# Designing a minibinder for a phage-related integrase

A lone glutamate sits among arginines at this site on a phage-related integrase from the Burkholderia cepacia complex. It projects from a loop beside strands that carry aromatic side chains.

Target sequence, possibly a single domain: MATPIVSKTARDKLPPRREPYFARVQSGLYVGFRKLAEGDGTWIARRRNEAGKQEYKALGTLPSFDDAVKATLEWSKAADAVDVRTELTH

Starting binder, 76 residues: GISKKELLNKIREIRDKKYESPMDMKYDFRDLIEDYLSEKDAKDLYKSLDEMSNREYTWKDLYDFAKKLMKVVKAA

A model of the two together, with the target as the first chain:
Amino acid sequence: MATPIVSKTARDKLPPRREPYFARVQSGLYVGFRKLAEGDGTWIARRRNEAGKQEYKALGTLPSFDDAVKATLEWSKAADAVDVRTELTH
Amino acid sequence: GISKKELLNKIREIRDKKYESPMDMKYDFRDLIEDYLSEKDAKDLYKSLDEMSNREYTWKDLYDFAKKLMKVVKAA
């Protein structure tokens, strides 16, 4: 599916709804933009963890898609480090 | 690639898995479609998923979607 959240112009055209519009960053890792009826939208990261469970992280109001992708990648890296540490102590 | 049999098994695994909400199941199906189906085969499936995201939907909606998804995979 096309990624209608990359440019501000594209995001401005999105219909408001409760669920974010997600784009894939990489397999198992997604960045989403929640389009609000009023005000700036919010960004959300989503990952599928090692147990196969969907995990979500509120990223807040960021100025761009690139910032949201960076925040998503940083969150994923930190979350992967926790998963590896848990695996090693098990 | 993945074989048709393996893909159908993955769909059944999602369908049969316990979820806290239908939204999590929906995103598992969406991710599977994006990972494994061609754009041609996925087109109507994405439309159905987007329509669900625009309204409230139930577990029944997801189980019906799983049937539609399996039919598309079988026909591919």

Every structure here is predicted, and every binding outcome is inferred from those models rather than measured. Each round applies its swaps to the best design so far.

## Round 1: E20D/D28E/D50E

What happens when the binder's acids change length at loop position 20 and in helices 2 and 3?

Result: The swaps are predicted to be tolerated, ranking about the same. Glu28 keeps the hydrogen bond to target Gln54 and pairs with target Arg48, while Glu50 pairs with target Arg17. However, binder positions 20 and 31 lose their salt bridges to target Lys53 and Arg48, so gains may cancel losses. The starting design stays.

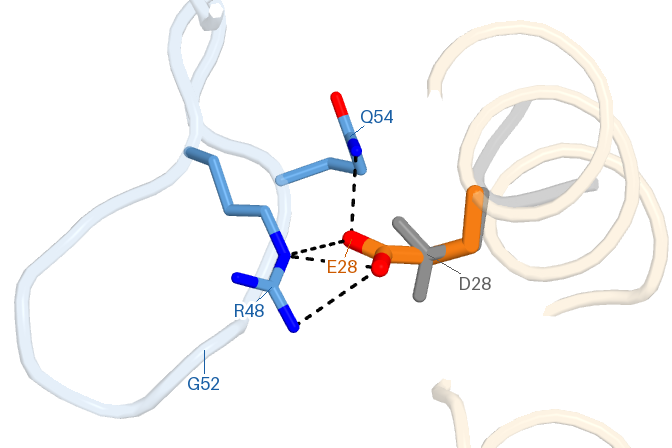
D28E, with the old side chain gray, the new one orange, and target Arg48, Gly52 and Gln54 blue. Here and below, any dashes link polar atoms that lie close in one sampled model; the discussion ignores those that don't recur across predictions.

## Round 2: I33V/E34D/D61E

What follows from shortening neighboring side chains in helix 2 and lengthening an acid in helix 4?

Result: Computed binding goes up, and all three swaps carry forward. Where Glu34 rested against target Arg24, Asp34 lies against target Tyr30 and hydrogen-bonds to it. Binder Asp35 gains a hydrogen bond to target Ser27. Positions 33 and 61 make no lasting target contact, so the shorter acid is a plausible cause, though it is not tested alone.

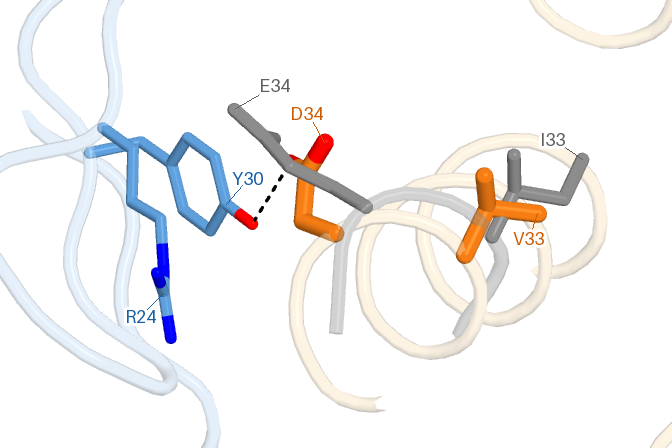
E34D and I33V with target Arg24 and Tyr30.

## Round 3: K26S/D28T/D34K

How does helix 2 respond to two small hydroxyl side chains and a charge reversal?

Result: The combination is predicted to be very damaging, and the binder cannot be placed reliably. Previously, Lys26 paired with target Glu19, and Asp28 with target Arg48. Removing those charges while putting lysine near target Arg24 probably spoils the electrostatic match.

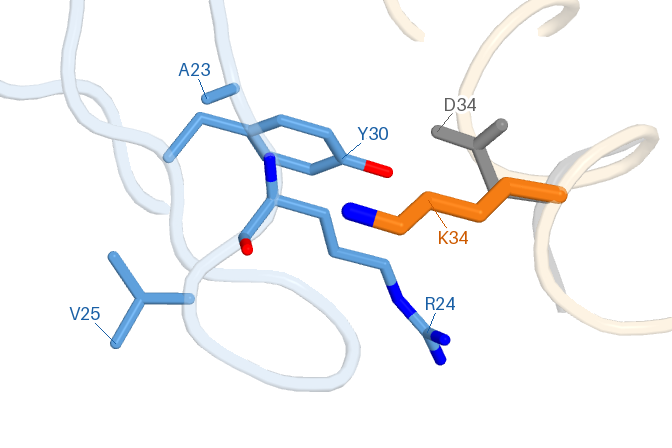
D34K laid onto the earlier design's pose, near target Arg24 and Tyr30.

## Round 4: M23R/D28Q/D34L

What if helix 2 gains an arginine and trades two acids for neutral residues?

Result: The variant ranks far lower, with no dependable binding orientation. Met23 had leaned on target Glu19. Gln28 cannot reproduce the salt bridge to target Arg48, nor Leu34 the hydrogen bond to target Tyr30, which may explain the fall.

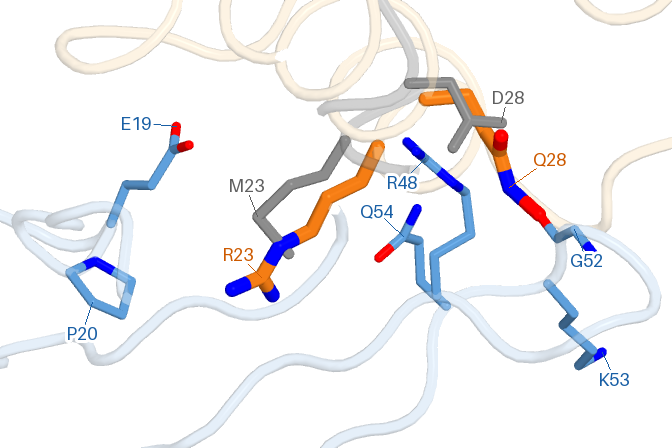
D28Q and M23R with target Glu19, Arg48 and Gln54.

## Round 5: K26Y/D28I/D35E

How do a ring, a branched hydrocarbon and a longer acid fare in helix 2?

Result: The calculation strongly disfavors them and leaves the docking uncertain. Tyr26 and Ile28 lack the charges that matched target Glu19 and Arg48. Glu35 stays acidic, but may fit target Arg24 and Ser27 differently from aspartate.

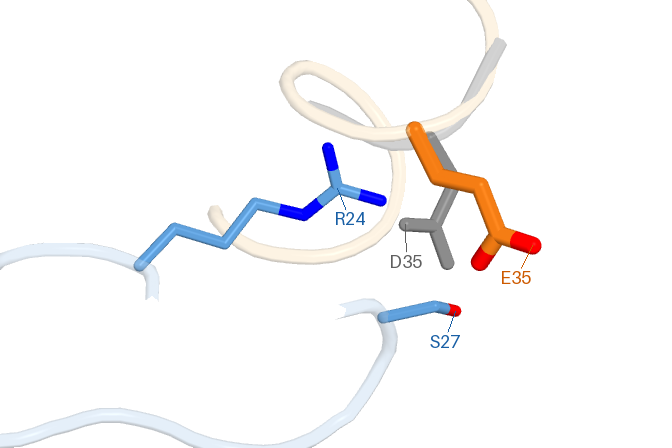
D35E superimposed on the earlier design's pose, with target Arg24 and Ser27.

## Round 6: D35N/K43V/S53Y

Suppose helix 2 takes an amide, and helix 3 a valine and a tyrosine: which way does the prediction move?

Result: Computed binding drops sharply, and no convincing complex emerges. Asn35 gives up the charge that paired with target Arg24. Tyr53 may crowd target Glu19, to which the small serine hydrogen-bonded. Lys43 had no stable target partner.

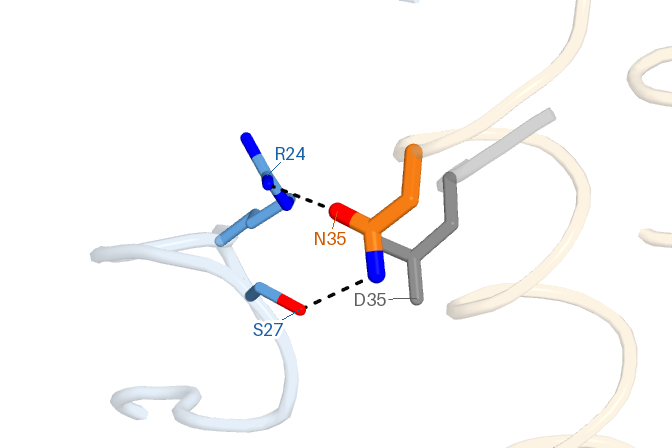
D35N with target Arg24 and Ser27.

## Round 7: Y27N/D34E/N54V

What comes of replacing a ring and lengthening an acid in helix 2, with valine added to helix 3?

Result: These swaps are predicted to diminish binding greatly. Asn27 still reaches target Arg46 and Tyr56, but loses the tyrosine's contact with target Phe22 and hydrogen bond to target Glu19. Glu34 leaves target Tyr30, and Val54 cannot hydrogen-bond to target Arg17. The ring's reach from strands to loop may be hard to replace.

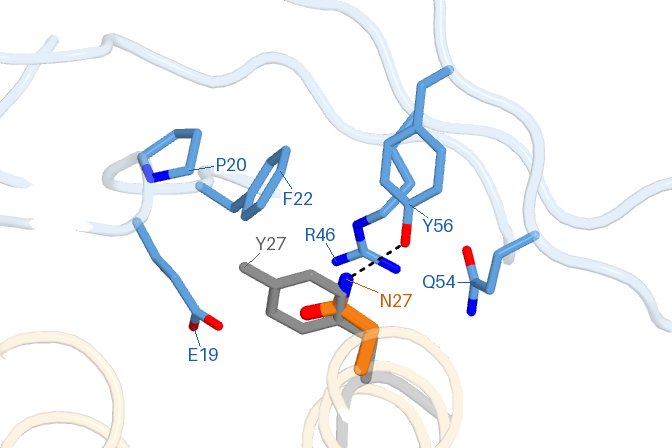
Y27N with target Glu19, Phe22, Arg46 and Tyr56.

## Round 8: D24E/D34P/N54S

What do glutamate and proline in helix 2 do alongside serine in helix 3?

Result: The design ranks much lower. Glu24 loses the aspartate's hold on target Gln54 and Tyr56. Pro34 and Ser54 forfeit hydrogen bonds to target Tyr30 and Arg17, respectively. Proline, lacking a backbone amide hydrogen, may also disturb the helix.

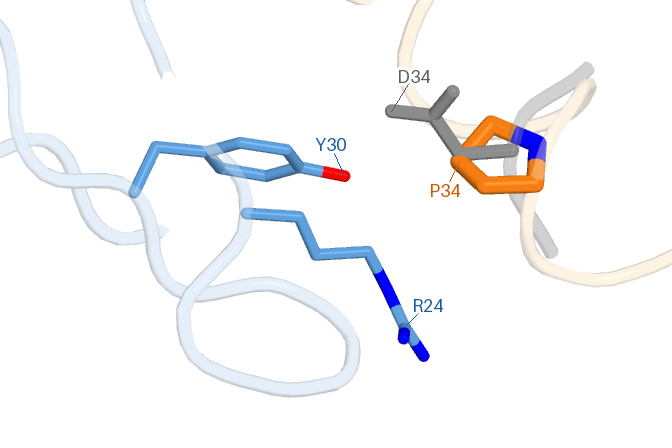
D34P with target Arg24 and Tyr30.

## Round 9: E39K/D50N/Y63K

What if helix 3 exchanges acids for lysine and asparagine, and helix 4 gains a lysine?

Result: The set is predicted to be advantageous and becomes the best design so far. Lys39 loses a glancing contact with target Met1, position 63 stays off the interface, and Asn50 only brushes target Met1 and Arg17. Binder Tyr57 settles against target Glu19 again, but the contacts do not clearly explain the gain.

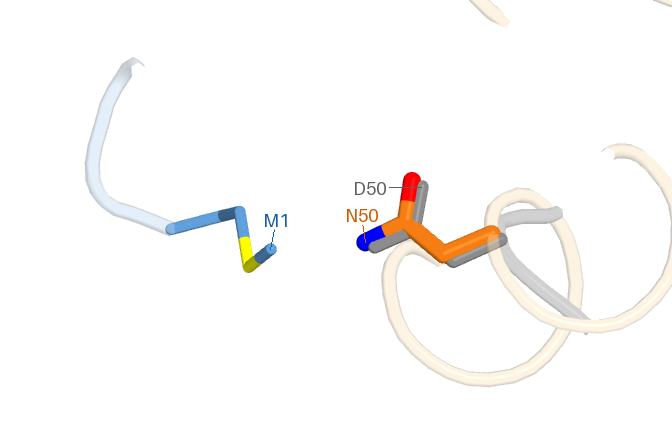
D50N with target Met1.

## Round 10: D28Y/D34S/S53E

How does the binder fare with hydroxyl-bearing residues in helix 2 and a new acid in helix 3?

Result: Predicted binding falls steeply, without a trustworthy placement. The replaced aspartates had engaged target Arg48, Gln54, Arg24 and Tyr30. Glu53 also brings negative charge to where serine bonded with target Glu19, probably causing repulsion.

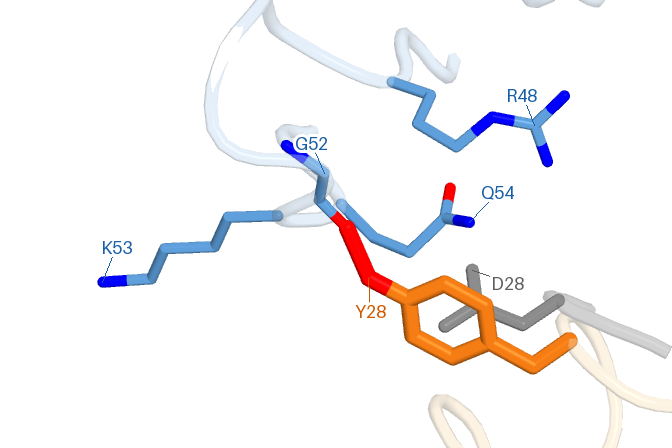
D28Y with target Arg48, Lys53 and Gln54.

## Round 11: D31L/S53Q/Y57E

What happens with leucine in helix 2, glutamine in helix 3 and glutamate in the following loop?

Result: The swaps are heavily disfavored by the calculation, which finds no reliable arrangement. Asp31 had paired with target Arg46 and hydrogen-bonded to target Tyr30 and Gln54, roles leucine cannot fill. Binder Ser53 and Tyr57 had both bonded to target Glu19, which Glu57 may repel.

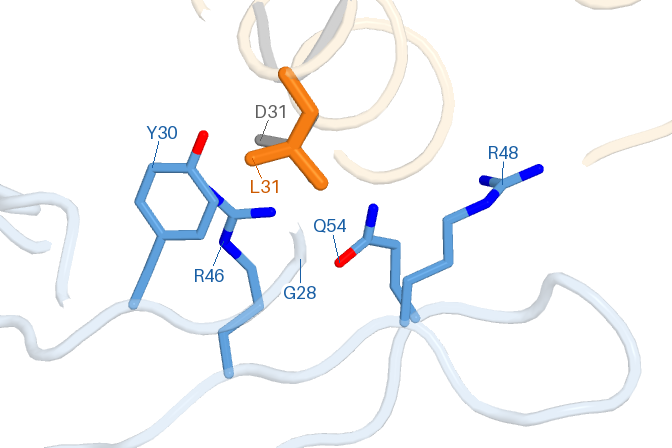
D31L laid onto the earlier design's pose, with target Tyr30, Arg46, Arg48 and Gln54.

## Round 12: Y27H/D34E/Y57K

What if histidine and lysine replace the tyrosines at binder positions 27 and 57, while acid 34 lengthens?

Result: The variant ranks far lower, and its position on the target is unresolved. Histidine may be too short to span target Glu19 and Phe22 as Tyr27 did, and Glu34 may again miss target Tyr30. Lys57 could attract target Glu19, but its own effect is unknown.

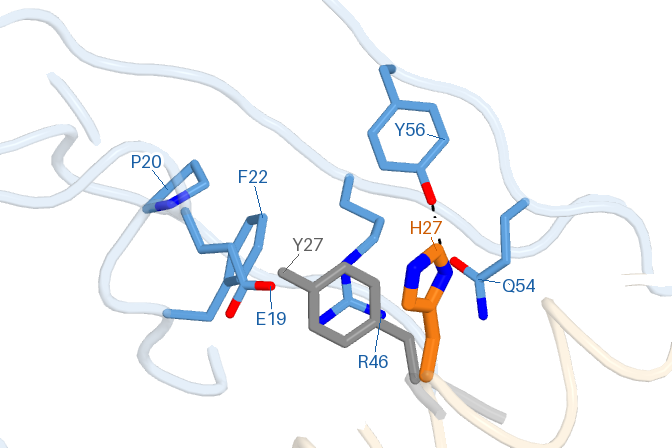
Y27H with target Glu19, Phe22, Arg46 and Tyr56.

## Round 13: K17A/D34V/N54Q

Where do a loop alanine, a helix 2 valine and a longer helix 3 amide lead?

Result: Computed binding goes down substantially. Ala17 loses a hydrogen bond to the backbone of target Gly52, though it removes a positive charge near target Arg48. Val34 merely grazes target Arg24 and Tyr30, and Gln54 touches target Arg17 without the former hydrogen bond. Lost polar pairing is the likely cost.

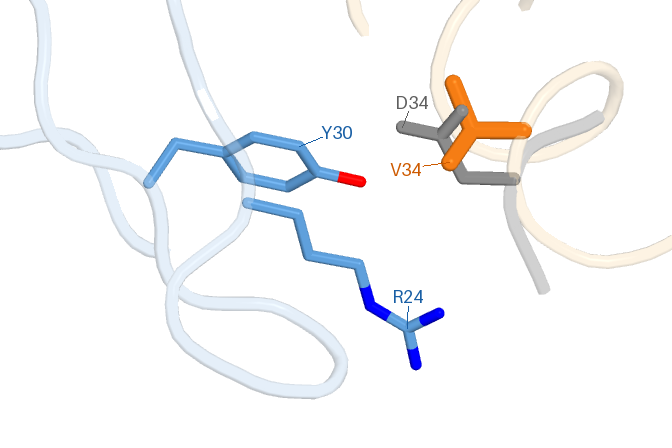
D34V with target Arg24 and Tyr30.

## Round 14: K26R/N50K/Y57W

How does the target's loop receive larger side chains from helix 2, helix 3 and the binder loop beyond?

Result: They are predicted to be severely damaging. Arg26 preserves the salt bridge to target Glu19, but Trp57, lacking tyrosine's hydroxyl, loses that partner. Lys50 makes no lasting contact and may repel target Arg17, whose hydrogen bond with binder Asn54 disappears.

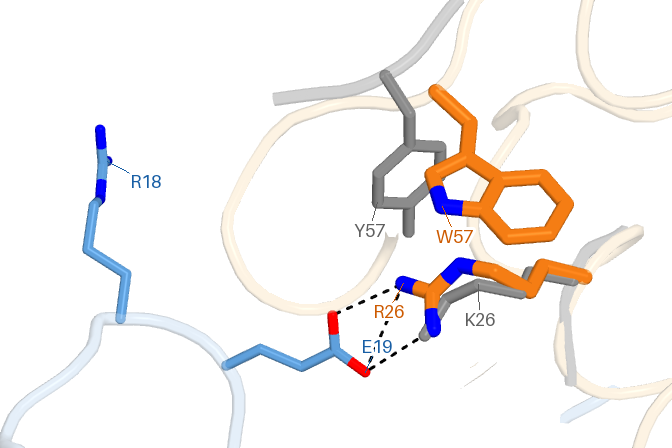
K26R and Y57W with target Arg18 and Glu19.

## Round 15: N9K/P22K/R30A

What follows when helices 1 and 2 gain lysines and a helix 2 arginine becomes alanine?

Result: The swaps are predicted to boost binding and are kept. None of the new side chains holds a target contact, and Arg30 had only skimmed target Phe22. Elsewhere, binder Asn50 gains a hydrogen bond to target Arg17, and binder Lys17 no longer sits close to the like charge of target Arg48. The benefit may therefore be indirect.

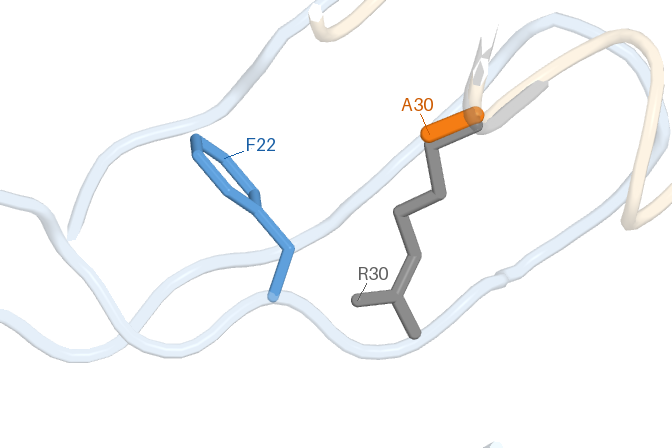
R30A with target Phe22.

## Round 16: D34E/Y46D/N54F

What if acid 34 lengthens while helix 3 loses one ring and gains another?

Result: The design ranks lower. Glu34 trades the hydrogen bond to target Tyr30 for a salt bridge with target Arg24, and Asp46 loses the tyrosine's contact with target Met1. Phe54 lies against target Pro15 and Arg17 but cannot keep the hydrogen bond. The new contacts apparently fail to repay the losses.

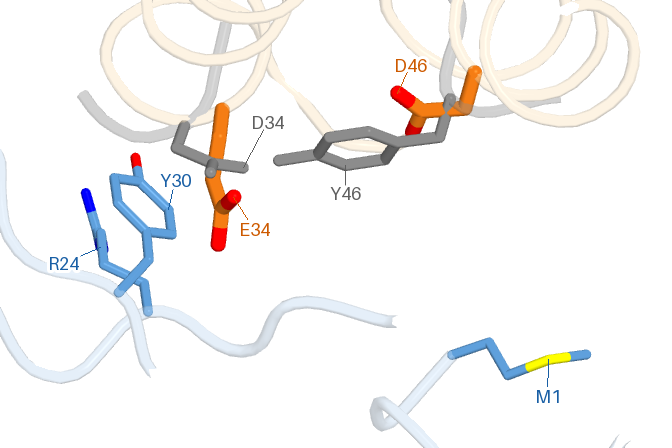
D34E and Y46D with target Met1, Arg24 and Tyr30.

## Round 17: D34V/Y46S/Y57Q

How does valine in helix 2 combine with smaller polar residues at binder positions 46 and 57?

Result: The calculation disfavors this set by a wide margin and gives no credible docking. Asp34 and Tyr57 had hydrogen-bonded to target Tyr30 and Glu19, and Tyr46 had rested on target Met1. Disturbing these separate patches together is probably too costly.

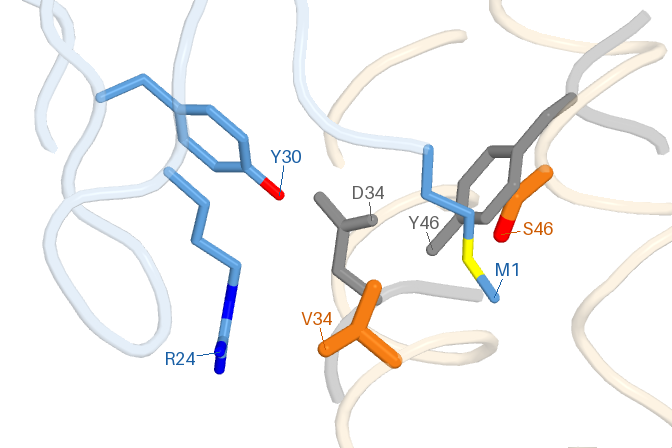
D34V and Y46S with target Met1, Arg24 and Tyr30.

## What this target wants

The best design overall combines I33V/E34D/D61E, E39K/D50N/Y63K and N9K/P22K/R30A. It ranks far above the start, and its interface is predicted with confidence.

Final sequence: GISKKELLKKIREIRDKKYESKMDMKYDFADLVDDYLSKKDAKDLYKSLNEMSNREYTWKELKDFAKKLMKVVKAA

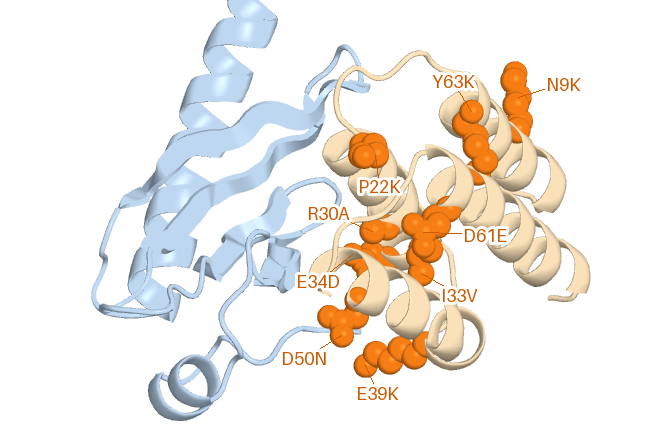
The final complex, with the target pale blue, the binder pale orange and side chains that differ from the start as orange spheres.

The predictions favor a row of aspartates along binder helix 2. Asp24 meets target Tyr56, Asp28 target Arg48, Asp31 target Arg46, Asp34 target Tyr30, and Asp35 target Arg24. Length appears to matter: glutamate is tolerated at 28 in one combination, whereas aspartate is preferred at 34.

Around target Glu19, they favor a positive charge at binder position 26 and hydroxyl donors at Tyr27, Ser53 and Tyr57, with the Tyr27 ring also lying across the strands. Short amides at binder positions 50 and 54 suit target Arg17, binder Glu56 pairs with target Arg18, and binder Tyr46 covers target Met1.

The models argue against stripping acids from helix 2, replacing the interface tyrosines, or putting acid or extra bulk beside target Glu19. Because every swap comes with others, each positional preference remains an inference.